Researcher: The target is acylphosphatase from a Deltaproteobacteria bacterium, and the binder is an antibody Fv.
Target sequence: MVLRLQIYGRVQGVYYRASTQKYARSLGLVGWVRNRSDGSVELCALDRENPQMDSSKYAQLQDWCHKGPTHANVIRVECNWLEQIEDWSDFLILQTT
Starting heavy-chain and light-chain, each numbered sequentially from its first residue: VH: EVKLLESGPGLVAPSESLSITCTISGFSETDYFVSWIRQPPGKGLEWLGVIDTDGDKVFNSLFKSRLSITRDNSKSQVFLEMDSLQTDDTAMYYCAKDLSVDMLQYWGQGTSVTVSS VL: EIVMTQSPKFMSTSIGDRVNITCKATQNVFNYFTWYQQKPGQSPQALIFLSSKRVTGVPARFTGSGSGTDFTLTINNVKSEDLADYFCLQTFSEPATFGSGTKLEIK

Computed backbone of the complex, before any changes:
Amino acid sequence: MVLRLQIYGRVQGVYYRASTQKYARSLGLVGWVRNRSDGSVELCALDRENPQMDSSKYAQLQDWCHKGPTHANVIRVECNWLEQIEDWSDFLILQTT
Amino acid sequence: EVKLLESGPGLVAPSESLSITCTISGFSETDYFVSWIRQPPGKGLEWLGVIDTDGDKVFNSLFKSRLSITRDNSKSQVFLEMDSLQTDDTAMYYCAKDLSVDMLQYWGQGTSVTVSS
Amino acid sequence: EIVMTQSPKFMSTSIGDRVNITCKATQNVFNYFTWYQQKPGQSPQALIFLSSKRVTGVPARFTGSGSGTDFTLTINNVKSEDLADYFCLQTFSEPATFGSGTKLEIK
């Protein structure tokens, strides 16, 4: 299972993507993070060692995303679980869509 | 060879503002981070803030109301502005180019700023 | 803010000695950790990044170890050109924070 989050609030222009990348990499998660044109931040994360919904790494990333970097103001985090269709080798910042 | 050069005013009166330009050359990357750091005379280093290529930025909370960091990618320039200077803002000011792994690998020579009446 | 406690503040050593400089973080910074050397009158230069990787051109006698909260810079076979200040830096959590520094002198 792949964790998908969409994060709403004052979350663009506050170093959110770079901070998320650092935290996700520190947990050993792979996937990506990007800005969305609606002002939100979206990510997908995969724990390759334990791709189960109960992985503590997924819970840690969700908890961090509710706070974000110091200058962020997170209002809402939407969570979805996706079936693993892709495999990633790193946690990357993608272009805005 | 990557080079960074700070250009600042040298001497500033108390309560006035500071503007420093960092000009970066000798590189081909389009994605990079620029950090600002200062070093008061005979003291340690103090991180001021960072800006990425897209203009995403974060400031040290001790200075956030006084700082502005902006960039002009077409000129490979990054700008530091600081308001309401006091004598304890006297320091050597550096810009540094960051790699994607958040290492401050390339530093400018620094520009000395003295705040004195 | 993450505080970096660096020790020792001052160290006097002899050519050929082994020197250890430590930094301790108040929170886990994982491997987002860099060691710098600052020679008199110069800007800082990176020695070790990602806690243990030598920057290209840095002599093998400089090694970095540790992760998380406890980090060590080791200088083996100290040479006269190693006279400098040494600083650690964490870049995991903003604001990035430096250690207070270690002045290394050669007897």
């Amino acid at each position: 299972m792949v964790l998908r989050l969409q994060i709403y609030g004052r979350v663009q222009g506050v170093y959110y993507r770079a901070s998320t990348q650092k935290y996700a990499r520190s947990l050993g998660l792979v996937g990506w993070v990007r800005n969305r044109s609606d002002g939100s931040v979206e990510l997908c994360a995969l724990d390759r060692e334990n791709p189960q919904m109960d992985s503590s790494k997924y819970a840690q990333l969700q908890d961090w995303c509710h706070k974000g970097p110091t200058h962020a103001n997170v209002i809402r985090v939407e969570c979805n679980w996706l079936e693993q269709i892709e495999d990633w080798s790193d946690f990357l910042i993608l272009q805005t869509t | 060879e990557v080079k960074l050069l700070e250009s600042g005013p040298g001497l500033v009166a108390p309560s006035e503002s500071l503007s420093i330009t960092c000009t970066i050359s000798g590189f081909s990357e389009t994605d990079y981070f620029v950090s600002w750091i200062r070093q008061p005379p005979g003291k340690g280093l103090e991180w001021l803030g960072v800006i990425d290529t897209d203009g995403d930025k974060v400031f040290n909370s001790l200075f956030k109301s006084r700082l502005s960091i902006t960039r002009d990618n077409s000129k490979s320039q990054v700008f530091l502005e600081m308001d309401s200077l006091q004598t304890d803002d006297t320091a050597m000011y550096y810009c540094a180019k960051d790699l994607s792994v958040d290492m401050l690998q390339y530093w400018g020579q620094g520009t000395s700023v003295t705040v004195s009446s | 803010e993450i505080v970096m406690t660096q020790s020792p503040k001052f160290m006097s050593t002899s050519i050929g000695d082994r020197v250890n400089i430590t930094c301790k973080a108040t929170q886990n910074v994982f491997n987002y950790f860099t060691w710098y050397q600052q020679k008199p009158g110069q800007s800082p230069q990176a020695l070790i990044f990602l806690s243990s990787k030598r920057v290209t051109g840095v002599p093998a006698r400089f090694t970095g170890s540790g992760s998380g909260t406890d980090f060590t810079l080791t200088i083996n076979n100290v040479k006269s050109e190693d006279l400098a200040d040494y600083f650690c830096l964490q870049t995991f959590s903003e604001p990035a924070t430096f250690g207070s520094g270690t002045k290394l002198e050669i007897k």
Structures and binding effects here are all computed, presumably sensible guesses by a structure prediction model, and none has been measured.

Trial 1 makes heavy-chain F33Y + D56N. Is binding better after these substitutions, or not?

Modeller: Not better; it is predicted to be far worse, so the starting design stays the incumbent. F33, in CDR-H1, packs against target Y15 and A18. D56, in CDR-H2, forms a salt bridge with target R17, and its side chain H-bonds to the backbone of G13. With both changed, the model finds no placement it trusts. Asparagine has no charge to offer R17, which may matter, but the trial doesn't separate the two substitutions.

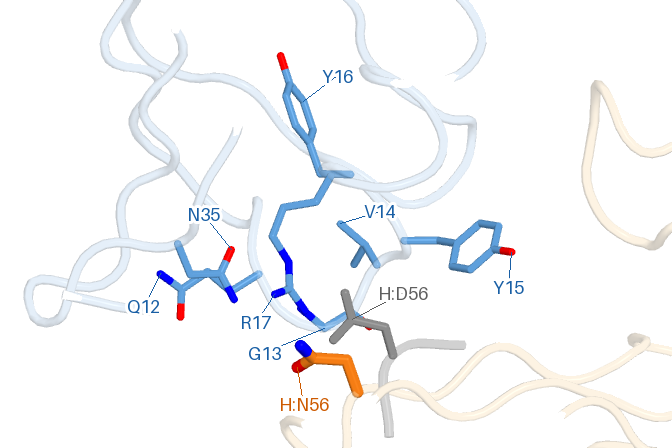
Heavy-chain D56N, old side chain gray and new one orange, near target residues G13, Y15 and R17 in blue. In every panel, a dashed line is a polar contact in that particular model; the discussion ignores those that don't recur across predictions.

Researcher: Trial 2 is heavy-chain D56Y + V58L. Is this variant a poorer binder of the target than the incumbent?

Modeller: Yes, a far poorer binder by prediction, and the incumbent stands. D56 has the R17 and G13 contacts just described, while V58, also in CDR-H2, packs on target Y15 and H71. Neither new side chain gets a reliable pose. Tyrosine is bulky and uncharged where an acid met R17, a plausible reason, though the larger leucine could contribute.

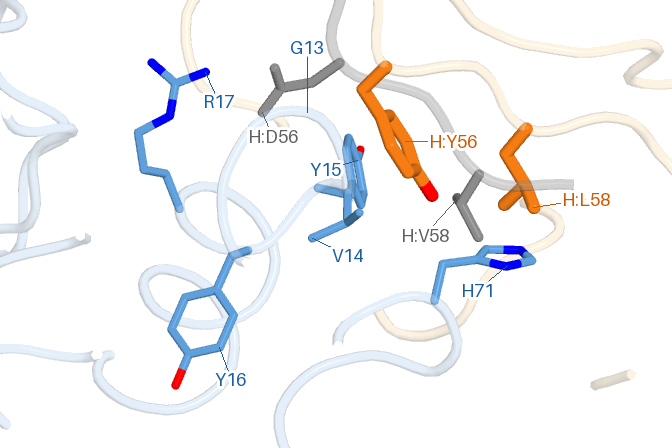
Heavy-chain D56Y and V58L beside target residues G13, Y15, R17 and H71.

Researcher: Trial 3 is light-chain E94D alone. Is it likely to make the binder stickier toward the target?

Modeller: No, likely far less sticky, so nothing is carried forward. E94, in CDR-L3, packs on target Y15 and forms a salt bridge with K22. Aspartate keeps the negative charge on a shorter side chain, so it may not reach both partners. The model can't place the variant with confidence.

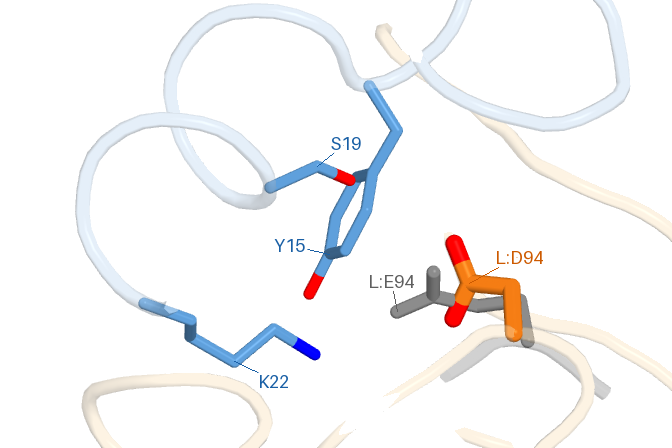
Light-chain E94D laid onto the earlier design's pose, with target residues Y15, S19 and K22.

Researcher: Trial 4 combines heavy-chain F33E + K57F with light-chain E94K. Is binding impaired?

Modeller: Yes, severely impaired according to the prediction, and the incumbent is kept. F33 loses its aromatic ring, K57 only grazes target G13, V14 and Y15 to begin with, and E94 gives up its salt bridge. The bound arrangement becomes uncertain throughout. Lysine at light-chain 94 would set positive charge near the positive K22, a likely problem, but three substitutions came together.

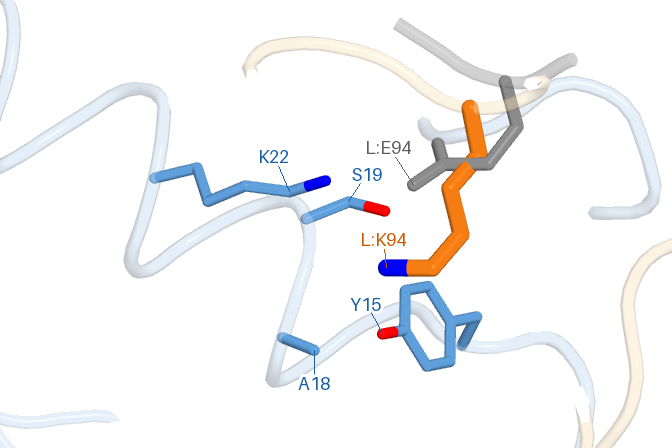
Light-chain E94K laid onto the earlier design's pose, with target residues Y15, A18, S19 and K22.

Researcher: Trial 5 is heavy-chain F33M + light-chain E94K. A basic question: what does that do to affinity for the target?

Modeller: It is predicted to reduce it sharply, so the incumbent holds. Methionine is greasy like the phenylalanine that packs on target Y15 and A18, but it isn't aromatic. E94K again swaps K22's acidic partner for a base, and like charges repel. Either change could be to blame, and no dependable pose emerges to settle it.

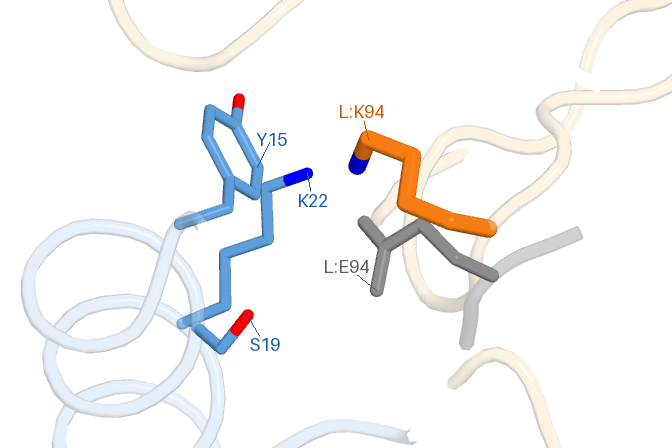
Light-chain E94K near target residues Y15, S19 and K22.

Researcher: Trial 6 is light-chain P95Q alone. Is the variant predicted to strengthen or weaken binding?

Modeller: Predicted to weaken it, by a large margin, and the incumbent remains. P95 sits in CDR-L3 beside E94 but has no lasting contact with the target. The variant's pose is unreliable, so the contacts don't explain the loss.

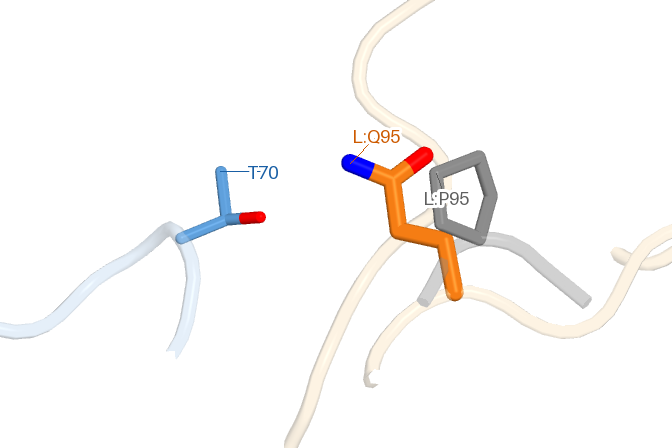
Light-chain P95Q laid onto the earlier design's pose, with target residue T70.

Researcher: Trial 7 is heavy-chain V58A alone. Is binding better, or not?

Modeller: Better, yes, by prediction, and V58A joins the incumbent. V58 packs on target Y15 and H71; A58 keeps Y15 and gives up H71. The smaller side chain perhaps eases crowding in this part of CDR-H2, since a lost contact can't itself account for a gain.

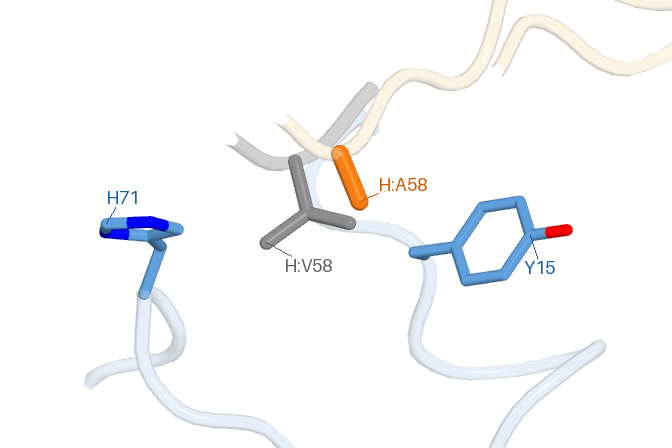
Heavy-chain V58A near target residues Y15 and H71.

Researcher: Trial 8 puts heavy-chain D54T + D102V and light-chain E94L on that design. Is it a poorer binder than the incumbent?

Modeller: Yes, a far poorer one in the model's estimate, and the incumbent is unchanged. D54, in CDR-H2, pairs with target R17, and E94 pairs with K22. D102, in CDR-H3, has no steady contact in this incumbent. All three substitutions remove negative charge facing a basic patch, which probably hurts, though the pose is too uncertain to apportion blame.

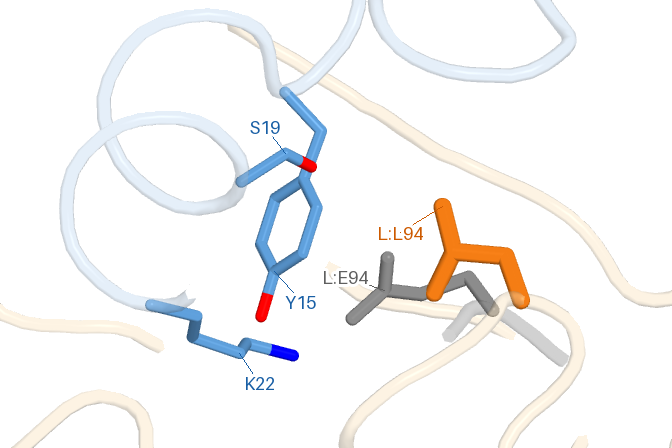
Light-chain E94L near target residues Y15, S19 and K22.

Researcher: Trial 9 is light-chain E94D, now with A58 present. Is it likely to make the binder stickier?

Modeller: No, likely much less sticky, so E94 is retained. It still packs on target Y15 and forms the salt bridge with K22 before the change. Afterwards the model commits to no clear placement. The shorter acid again seems a poor replacement in this setting.

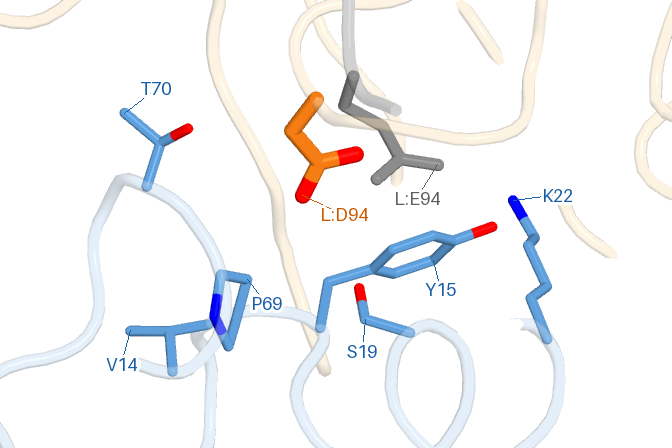
Light-chain E94D near target residues Y15, K22, P69 and T70.

Researcher: Trial 10 is heavy-chain D52Q + D56F. Is binding impaired?

Modeller: Yes, heavily, by prediction, and the incumbent stays. D52 and D56, both in CDR-H2, each form a salt bridge with target R17, and D56 also H-bonds through its side chain to G13's backbone. Glutamine and phenylalanine are both uncharged, so the likely cost is R17's acidic partners. No convincing pose remains, and the pair isn't separated.

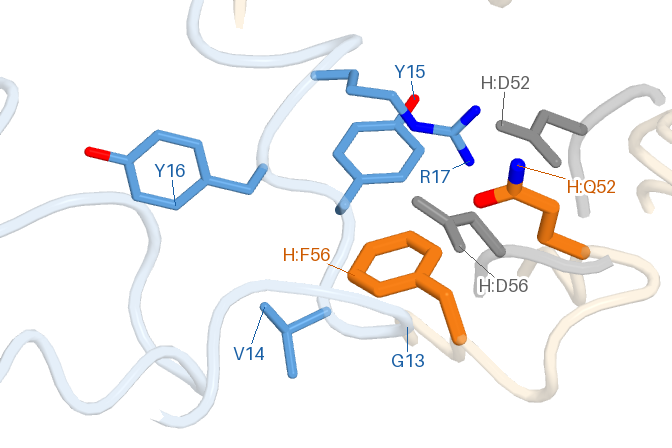
Heavy-chain D52Q and D56F near target residues G13, Y15 and R17.

Researcher: Trial 11 joins heavy-chain F33Y + S100E with light-chain T91S. What does it do to affinity?

Modeller: It is predicted to raise it, and all three substitutions enter the incumbent. Y33 keeps the packing on target Y15 and A18, as an aromatic replacement plausibly can. S91 keeps T91's backbone H-bond to K22. Position 100, in CDR-H3, has no steady contact before or after. Unchanged light-chain E94 gains a backbone H-bond to T70, but nothing shows which substitution brings the benefit.

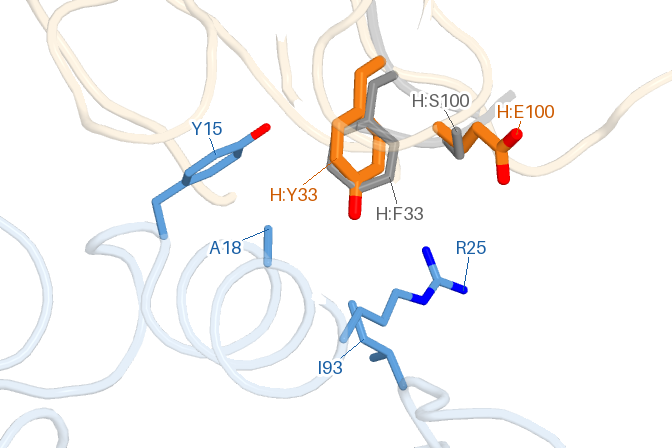
Heavy-chain F33Y and S100E near target residues Y15, A18, R25 and I93.

Researcher: Trial 12 is heavy-chain K57L + light-chain F30S + S91D. Is it predicted to strengthen or weaken binding?

Modeller: Neither; predicted binding stays about the same, and the incumbent is kept. L57 gains a backbone-to-backbone H-bond with target G13, while S30, in CDR-L1, only brushes S26, where F30 packed. D91 keeps the backbone H-bond to K22, but light-chain Y32 and F92 lose theirs to that residue. Gains and losses may roughly cancel.

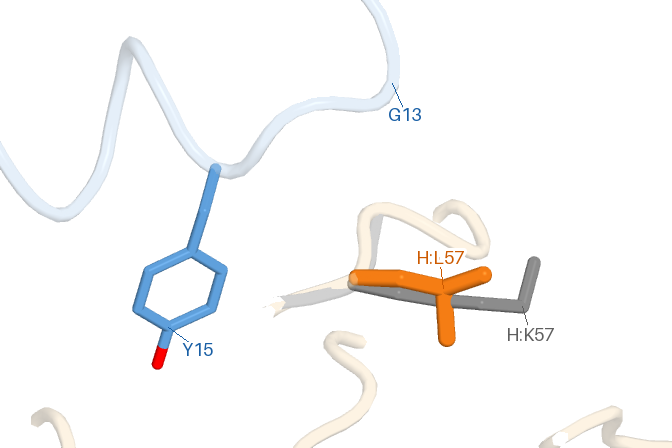
Heavy-chain K57L near target residues G13 and Y15.

Researcher: Trial 13 is light-chain S51A + E94D. Is binding better, or not?

Modeller: Not better; it's predicted to be worse, and the incumbent stands. S51, in CDR-L2, has no steady target contact either way. E94 now packs on target Y15, pairs with K22 and H-bonds to S19 and T70, whereas D94 makes only slight contact with all four. The shorter side chain probably explains that weaker grip.

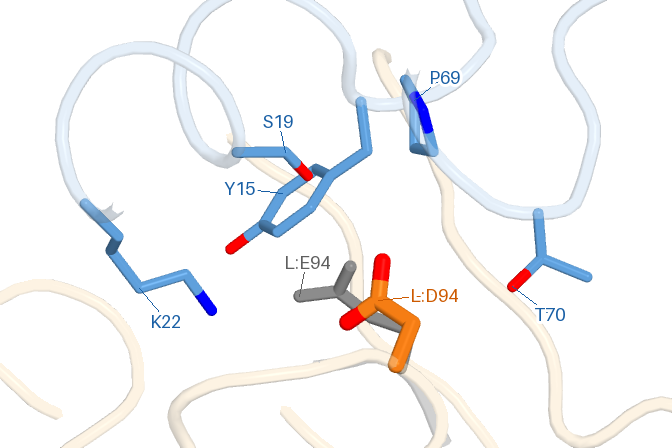
Light-chain E94D near target residues Y15, S19, K22 and T70.

Researcher: Trial 14 is light-chain E94D + P95Q. Is this a poorer binder than the incumbent?

Modeller: No, a better binder by prediction, and both substitutions are carried forward. D94 leaves Y15, S19 and K22, and instead packs on target P69 and T70, with its side chain H-bonding to T70. Q95 packs on T70 too, where P95 had no steady contact. Two polar side chains may suit T70 as a pair; each alone fared far worse, though in earlier designs.

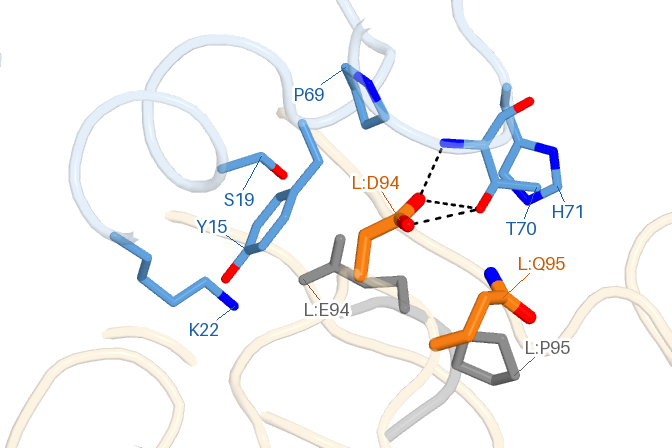
Light-chain E94D and P95Q near target residues Y15, K22, P69 and T70.

Researcher: Trial 15 is heavy-chain E29L + D54E. Is it likely to make the binder stickier?

Modeller: No, likely less sticky, so the incumbent holds. E29, in CDR-H1, has no steady contact before or after. E54 keeps the salt bridge with target R17 and packs on it, but D52 loses its own salt bridge there and D56 loses its H-bond to G13's backbone. Those losses may outweigh what E54 keeps.

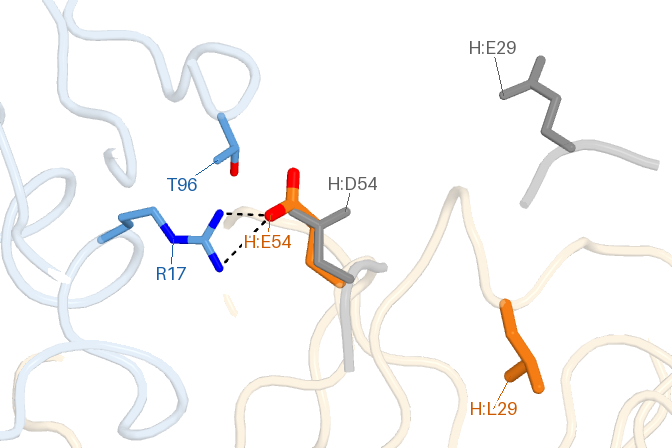
Heavy-chain E29L and D54E near target residues R17 and T96.

Researcher: Trial 16 is heavy-chain D52N + light-chain F92K. Is binding impaired?

Modeller: Yes, it's predicted to be impaired, and the incumbent remains. D52's salt bridge with target R17 fades to slight contact once the residue is uncharged N52. F92, in CDR-L3, packs on Y23 and makes a backbone H-bond to K22; K92 merely skims K22, whose like charge is probably unwelcoming. The two effects can't be separated.

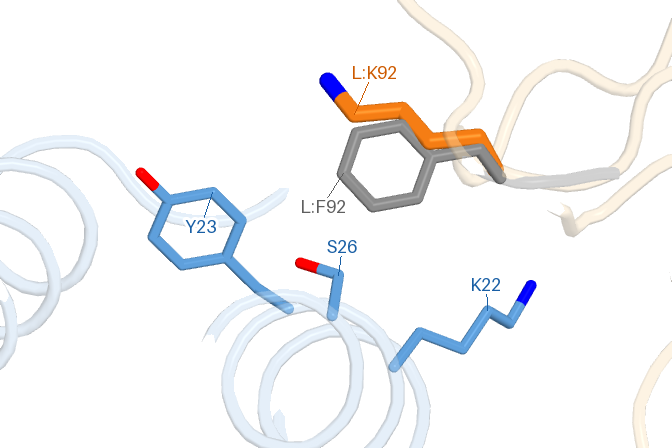
Light-chain F92K near target residues K22, Y23 and S26.

Researcher: Trial 17 is heavy-chain D54E + V101T with light-chain V55L. What does it do to affinity?

Modeller: It is predicted to leave it alone, and the incumbent is kept. E54 preserves the salt bridge with target R17, as an acid of either length plausibly can. V101, in CDR-H3, packs on K22, while T101 touches K22 and R25 only lightly. Light-chain 55 has no steady contact in either form.

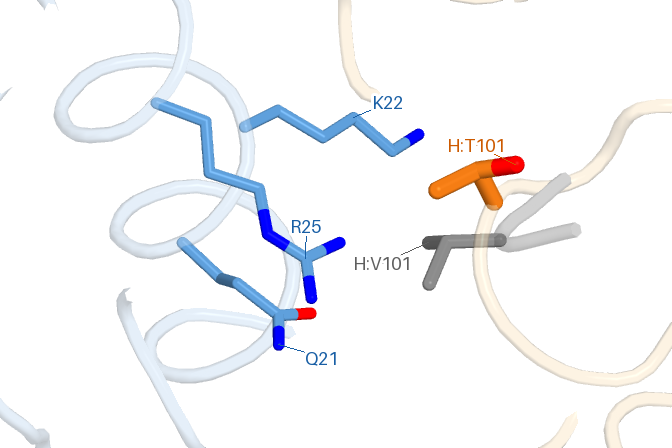
Heavy-chain V101T near target residues Q21, K22 and R25.

Researcher: Trial 18 is heavy-chain D56F + V101Q + D102M. Is it predicted to strengthen or weaken binding?

Modeller: Predicted to weaken it greatly, so the incumbent survives. D56 pairs with target R17 and H-bonds to the backbone of G13 and Y15; D102 pairs with K22 and H-bonds to Y15; V101 packs on K22. The modelled pose falls into doubt. Losing two acids near basic residues is the likeliest reason, with no single substitution isolated.

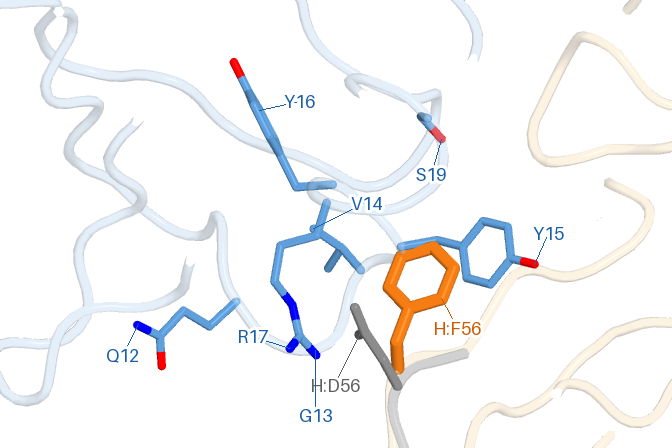
Heavy-chain D56F laid onto the earlier design's pose, with target residues G13, Y15 and R17.

Researcher: Which design is the overall best, and what does it carry?

Modeller: The incumbent from trial 14, predicted to bind far better than the start. It carries heavy-chain F33Y + V58A + S100E and light-chain T91S + E94D + P95Q.
Final heavy-chain and light-chain: VH: EVKLLESGPGLVAPSESLSITCTISGFSETDYYVSWIRQPPGKGLEWLGVIDTDGDKAFNSLFKSRLSITRDNSKSQVFLEMDSLQTDDTAMYYCAKDLEVDMLQYWGQGTSVTVSS VL: EIVMTQSPKFMSTSIGDRVNITCKATQNVFNYFTWYQQKPGQSPQALIFLSSKRVTGVPARFTGSGSGTDFTLTINNVKSEDLADYFCLQSFSDQATFGSGTKLEIK

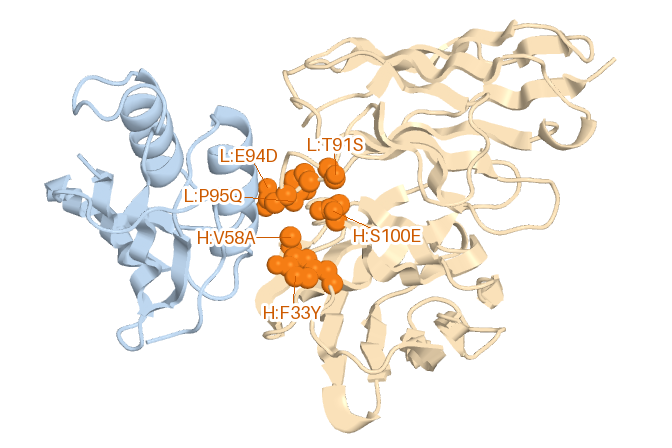
The whole final complex, target pale blue and binder pale orange, with the side chains that differ from the start as orange spheres.

Researcher: What does this target want from a binder?

Modeller: The predictions favor acids facing its basic residues. Heavy-chain D52, D54 and D56 all pair with R17. Every uncharged replacement tried at these positions accompanies a predicted loss, always alongside other substitutions; glutamate at 54 gives one loss and one tie, so it looks tolerable. Heavy-chain D102 pairs with K22 and is best left acidic, again without an isolated test.

Around Y15, heavy-chain 33 favors an aromatic ring, either phenylalanine or tyrosine, and position 58 favors small alanine. At K22, light-chain S91 and F92 contribute backbone H-bonds, Y32 adds a side-chain one, and F92 also packs on Y23. Lysine at light-chain 92 or 94 is best avoided.

Light-chain 94 and 95 need to be considered together. Glutamate beside proline works through Y15 and K22; aspartate beside glutamine works through P69 and T70. Aspartate beside proline is predicted to be worse in all three trials, and glutamine beside glutamate in its one trial, so a substitution that fails alone can still be worth testing with a partner.